Shaping a minibinder against a TetR family regulator

The starting design is a 70-residue minibinder that lays its two helices across a helical surface of the target, a TetR family transcriptional regulator C-terminal domain-containing protein from Sphingomonadaceae.

Target sequence: MLIVLCLDDIRGKRTTRLFSELWALANHSDFVADRVRIFYQRVHDYIGEYVALLNPALSPDEVHTVALFISASMEGTTPFAGYEKPWAHKMPALTALAAKSLVELAKTVTSRDIAGLPARLD

Starting design: MRDDRDNEDEFIEVLAKLFKIFNRLADEIYEVMSDKDLSPDEKERKLYEIVKKMDDAIDKIRREFEELRR

Co-folded model of the target and the binder:
Amino acid sequence: MLIVLCLDDIRGKRTTRLFSELWALANHSDFVADRVRIFYQRVHDYIGEYVALLNPALSPDEVHTVALFISASMEGTTPFAGYEKPWAHKMPALTALAAKSLVELAKTVTSRDIAGLPARLD
Amino acid sequence: MRDDRDNEDEFIEVLAKLFKIFNRLADEIYEVMSDKDLSPDEKERKLYEIVKKMDDAIDKIRREFEELRR
Repeated sequence: MLIVLCLDDIRGKRTTRLFSELWALANHSDFVADRVRIFYQRVHDYIGEYVALLNPALSPDEVHTVALFISASMEGTTPFAGYEKPWAHKMPALTALAAKSLVELAKTVTSRDIAGLPARLD
Repeated sequence: MRDDRDNEDEFIEVLAKLFKIFNRLADEIYEVMSDKDLSPDEKERKLYEIVKKMDDAIDKIRREFEELRR
């Protein structure tokens, strides 16, 4: 009961926590999950257009994998530097670092890189 | 004529715009889903409107850069 009330210091959690609540809702609501999936599909498709332009050697499935990684990497900044988070003042720098590194990744990643960690060693 | 650097610069700008939209969408969805005064039907309608608004924003970004390419 008291732990629940401490977690119901919700004003802090509600104002500082966006994606964890969204994903928790999606895990327990097919409606929310479907809306989240549709949104991410549109984001991945648009990012993928640029990945394909910058790296024409990738297959469409590989392009989607890279677009997914780019989207996930940018989303990953929000628990730390997102709305009302402790490091929110760093979000502009994190965005710049992410954009630079992720564009370079999109340009240079190979099908071998995407295939995963090497299962075979020489 | 476009080269890889033009495409890179555009991609960086697109990522920054998408990041803002994504964060705004997440905030709006959270506010709708946490609003105790909304019925399930009202939440469904508002979530649909939020997704449509974000589709429109993505389309606006796409058109903006298509105009610059002309």

The binder's first helix supplies a greasy stripe, with F11, L15 and L18 around target I47 and F22 against target F39, Y40 and E75. The second adds salt bridges, from D55 to target R42 and from R62 to target E49. All structures here are predictions, and every effect on binding is a computational judgment of the modelled interface rather than a measurement. Residues belong to the binder unless marked as the target's.

The first variant combines D27->L and F65->M, and the predicted effect is neutral. On the first helix, D27 rests against target L18, while leucine only grazes it. On the second, either residue at 65 merely brushes target Y46 and Y50. Neither replacement is kept.

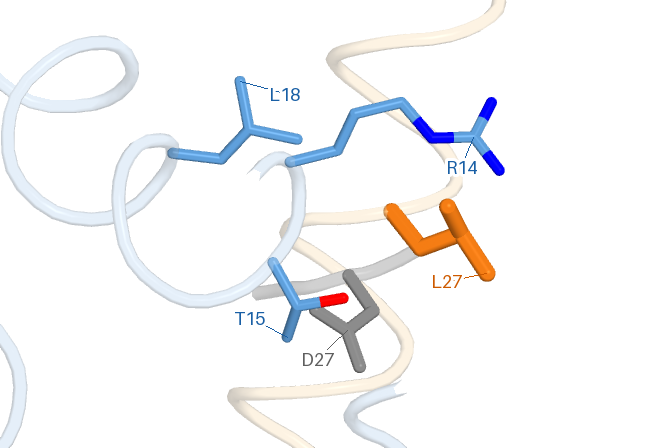
D27->L near target R14, T15 and L18, with the old side chain gray, the new one orange and target residues blue. Here and below, any dashes link polar atoms that lie close in one sampled model; the description keeps to bonds found in a majority of the models.

V14->A performs about like the starting design in silico. Alanine still meets target Y46 and Y50, though the binder shifts, gaining a salt bridge from E44 to target R35 and losing a hydrogen bond from R69 to target Y50. Valine stays.

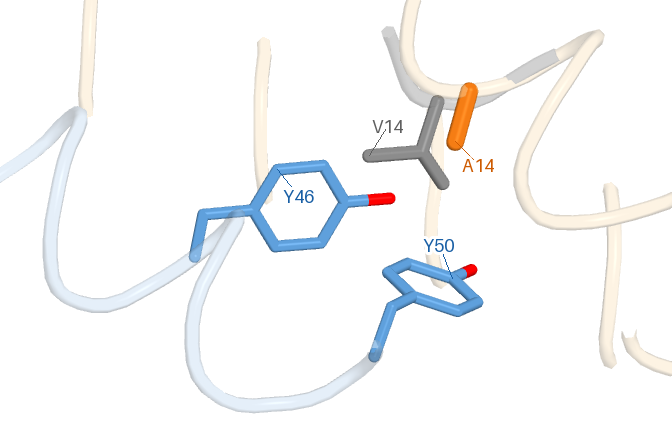
V14->A beside target Y46 and Y50.

With L18->I, the modelled interface holds level. Leucine touches target Y46 and I47, whereas isoleucine, branched nearer the backbone, reaches only the latter. The tyrosine contact seems dispensable here, but the replacement is not adopted.

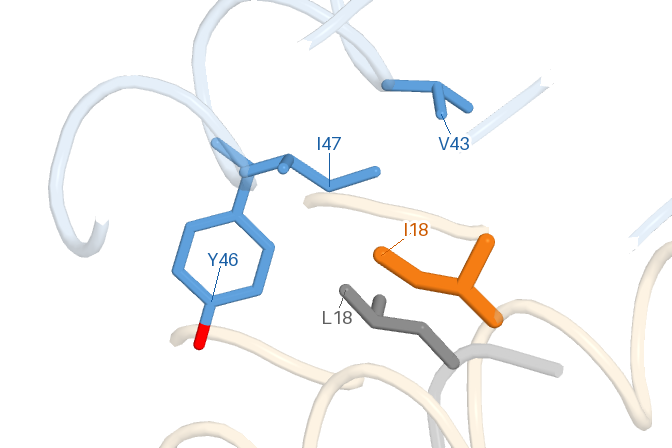
L18->I with target V43, Y46 and I47.

V14->S is computed to be unfavorable and is dropped. Serine remains against target Y46 and Y50, but the binder moves, parting I29 from target L22 and R62 from target Y46. Since alanine is tolerated, the likely problem is a polar hydroxyl among aromatic rings, more than small size.

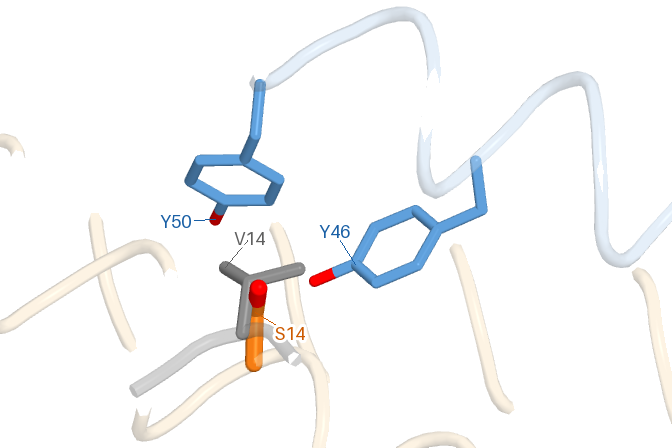
V14->S next to target Y46 and Y50.

A26->Q outperforms the starting design in silico. Alanine hardly reaches target L18, while the longer glutamine settles against target L18 and T78, and nearby N23 gains a hydrogen bond to that threonine. The added reach probably fills unused space along the first helix. This becomes the best design so far.

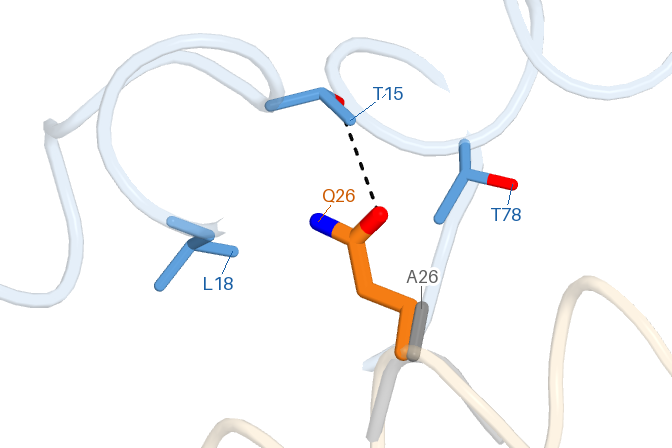
A26->Q with target T15, L18 and T78, the old binder overlaid on the new pose.

Adding D27->E and D55->I has a positive predicted effect, and both carry forward. Position 27, now against target Y83, keeps that contact. Position 55 trades salt bridges with target R35 and R42 for nonpolar contact with target I38 and F39, and I21 also reaches that phenylalanine, although N23 loses its hydrogen bond. Covering this greasy patch plausibly helps, but neither replacement is tested alone.

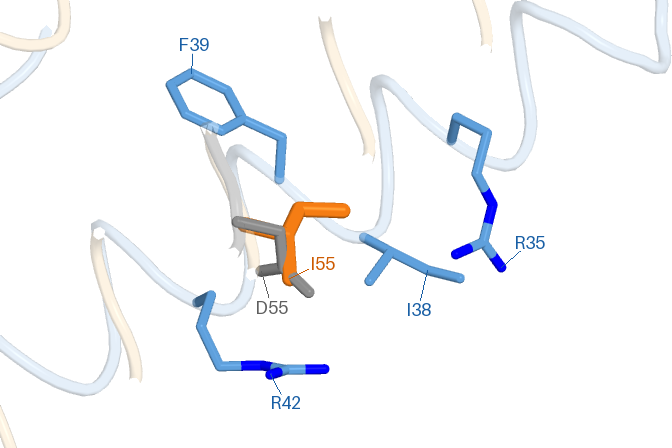
D55->I among target R35, I38, F39 and R42.

The modelled interface improves with V51->W and K52->N, neighbors on the second helix. Tryptophan retains valine's contacts with target R35, V36 and F39 and extends to target Y40. K52 has no steady partner, whereas asparagine hydrogen bonds to target R35 and removes a positive charge near it. Either could be responsible, and both join the best design so far.

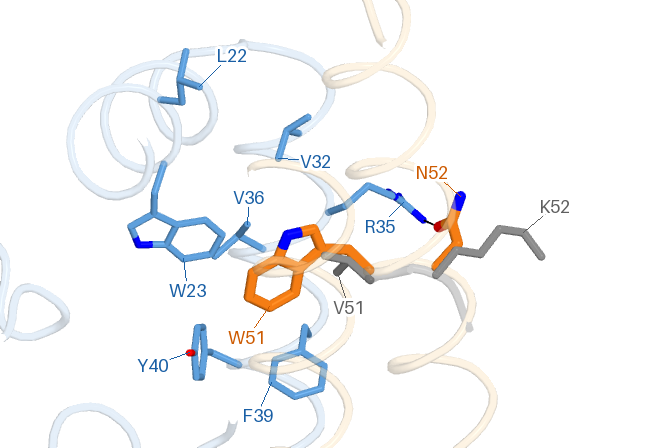
V51->W and K52->N with target residues including R35, V36, F39 and Y40.

Together, F22->V and E27->L have a strongly negative predicted effect and are discarded. Position 27 still touches target Y83. F22 spans target F39, M74 and E75, but valine meets only target F39 and Y40, and the binder shifts, drawing L15 away from target M74 and F19 from target T77 and T95. Losing the large ring is the likelier cause, since leucine at 27 is tolerated in an earlier variant.

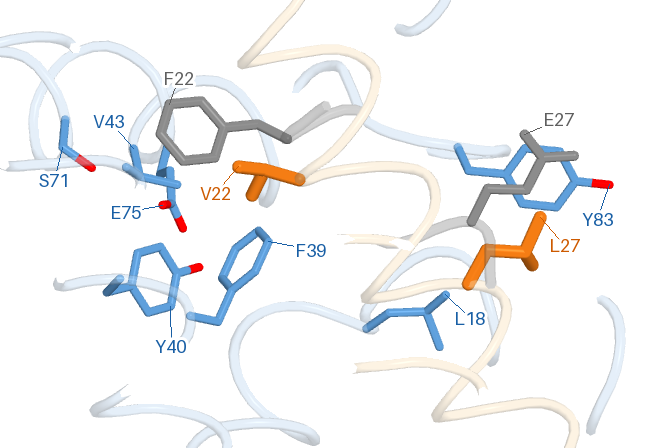
F22->V and E27->L with target residues including F39, Y40, E75 and Y83.

A variant with F19->L, Q26->D and I55->M is computed to be neutral and is not retained. L19 holds target M74, M91 and T95 but releases target T77 and A98. D26 hydrogen bonds to target T78, yet gives up glutamine's bond to the target Y83 backbone and brings a negative charge near target E75. M55 adds contact with target R42. Gains and losses may cancel.

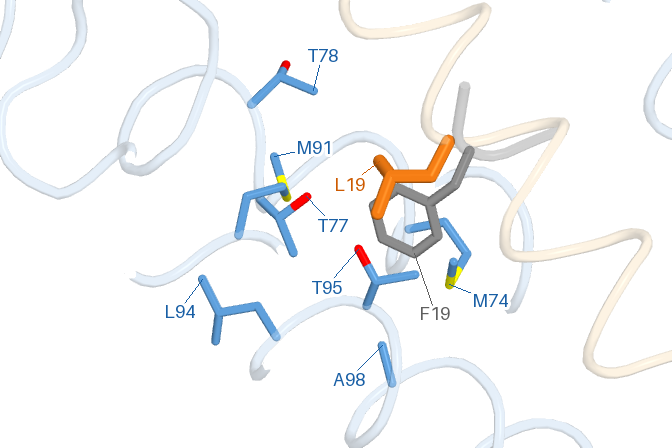
F19->L with target residues including M74, T77, M91 and T95.

Pairing L15->F with R62->E underperforms the best design so far in silico, so neither stays. Phenylalanine loses target I47 while picking up target I70, A98 and L102. Glutamate still touches target Y46, but replaces the salt bridge to target E49 with a meeting of like charges. Repulsion is a plausible cause, though the bulkier ring may contribute.

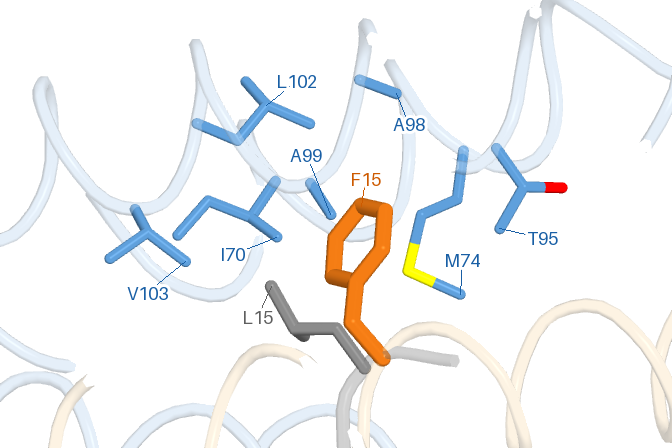
L15->F with target residues including I70, M74, A99 and L102.

The combination of D4->R, F19->L and I58->V is computed to be favorable and becomes the best design so far. Near the binder's N-terminus, D4 scarcely meets target L54, while arginine hydrogen bonds to its backbone. L19 again keeps target M74, M91 and T95, and V58 keeps target F39 and R42 but loses target V43. Meanwhile E8, F11 and I12 gain target L54, V51 and K100, respectively. Those gains also accompany the earlier F19->L, suggesting that leucine lets the first helix settle differently, though no single replacement can take the credit.

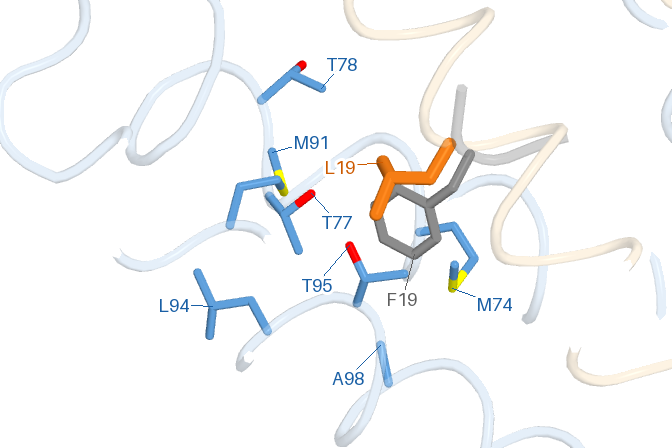
F19->L beside target M74, M91, T95 and their neighbors.

With F22->R, the modelled interface deteriorates. Arginine forms a salt bridge to target E75 and touches target T78, but abandons target F39 and M74, while M33 loses target E21 and L22. The charge pair apparently cannot repay the lost nonpolar contact, and phenylalanine stays.

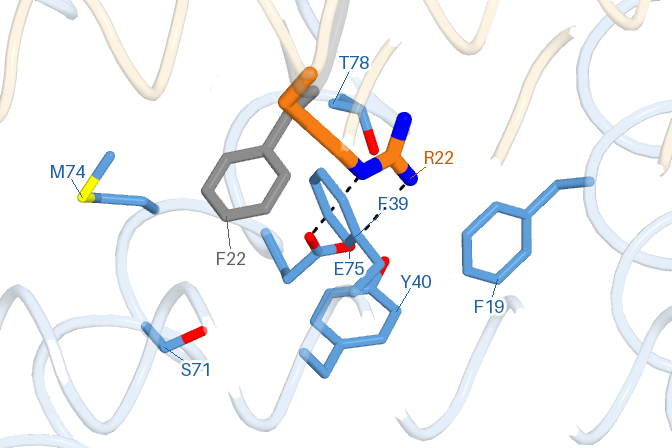
F22->R with target residues including F39, M74, E75 and T78.

For A16->I alongside F22->R, the predicted effect is negative. Isoleucine firms up alanine's faint contact with target T95, but arginine again pairs with target E75 at the expense of target F39 and M74. R4 also loses its hydrogen bond to the target backbone. Neither replacement is kept.

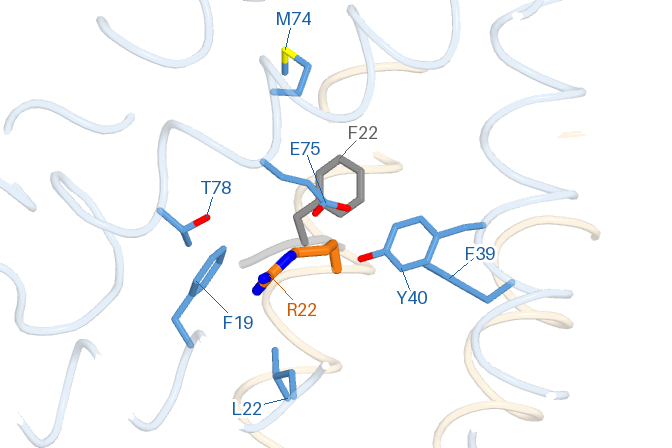
F22->R near target F39, Y40, M74 and E75.

I12->E makes no appreciable difference in silico and is left out. Glutamate touches the same target A99, K100 and V103 as isoleucine. Its carbon stem may supply the contact while its charge stays exposed to water.

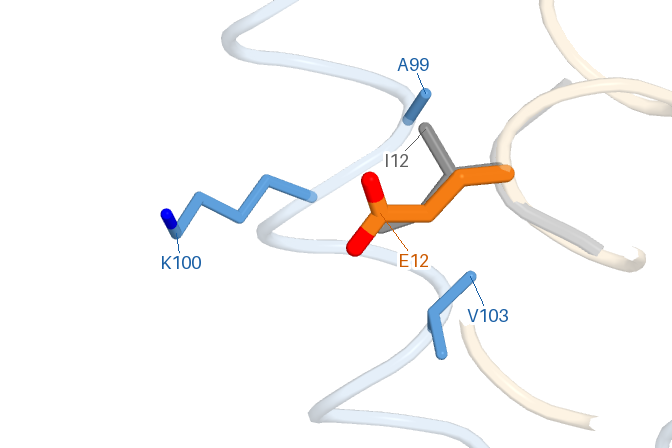
I12->E beside target A99, K100 and V103.

The predicted effect of N7->L, I12->E and M33->S is neutral, and none carries forward. Leucine broadens the contact at 7 from target L53 to include target Y50 and L54, and position 12 keeps its partners. Serine retains target L22 but lacks methionine's reach to target E21 and L25. A gain at one end of the helix may offset a loss at the other.

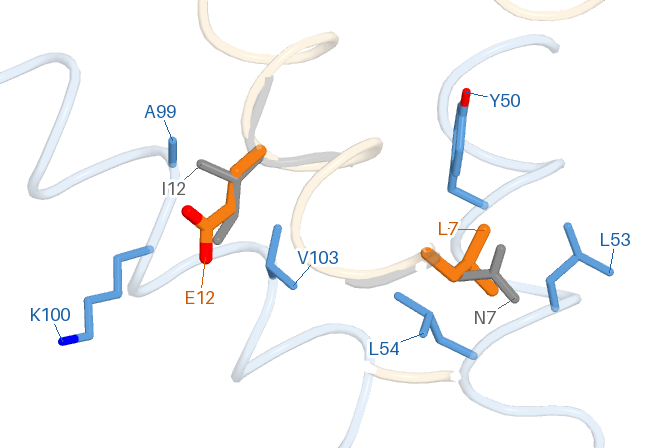
I12->E and N7->L with target Y50, L53, L54, A99, K100 and V103.

F22->R with L47->M is computed to be strongly unfavorable. Arginine bridges to target E75 and touches target F19, leaving target F39 and M74, while position 47 on the second helix moves from target V32 to target F31. The binder shifts, and E8, F11 and I12 lose their recently gained contacts. The drop exceeds that of F22->R alone, suggesting that methionine compounds the disruption.

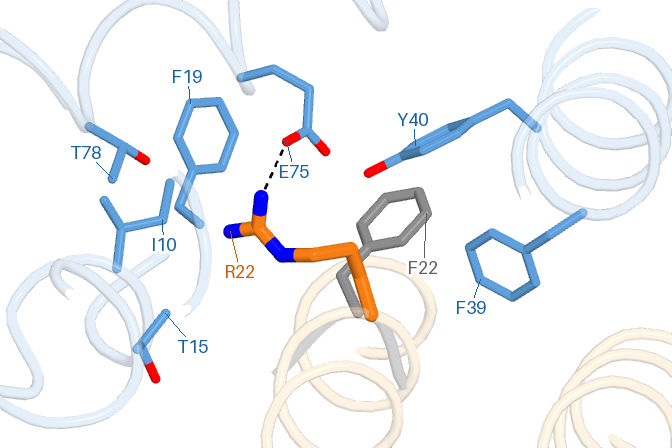
F22->R with target residues including F19, F39 and E75, the old binder overlaid on the new pose.

The best design overall carries D4->R, F19->L, A26->Q, D27->E, V51->W, K52->N, D55->I and I58->V. It far outperforms the starting design in silico, and its interface is predicted with confidence.

Final design: MRDRRDNEDEFIEVLAKLLKIFNRLQEEIYEVMSDKDLSPDEKERKLYEIWNKMIDAVDKIRREFEELRR

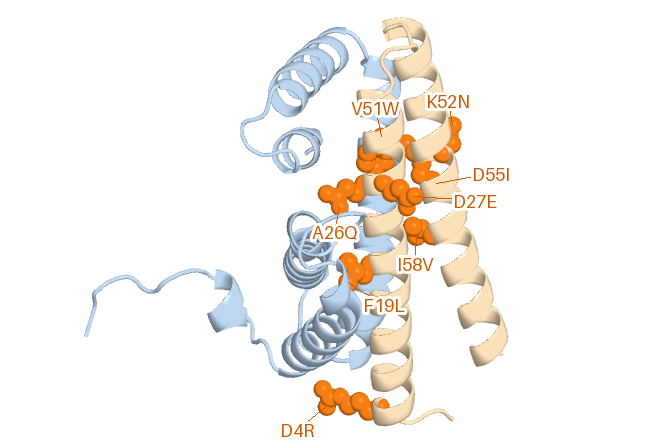
The final complex, with the target pale blue, the binder pale orange and side chains that differ from the start as orange spheres.

Against this target, the predictions favor a nonpolar stripe on the first helix: F11 and L15 around target I47, leucine or phenylalanine at 19 by target M74, and especially the ring of F22 spanning target F39 and M74. They also favor glutamine's reach from 26 to target T78. On the second helix, with evidence only from combined replacements, they prefer hydrophobic bulk at 51 and 55 around target F39, a neutral hydrogen-bonding residue at 52 by target R35, and arginine at 62 facing target E49. Positions 12 and 27 appear more forgiving. The predictions argue against serine at 14, probably against an acid at 62 or a small residue at 22, and most consistently against trading the F22 ring for a salt bridge.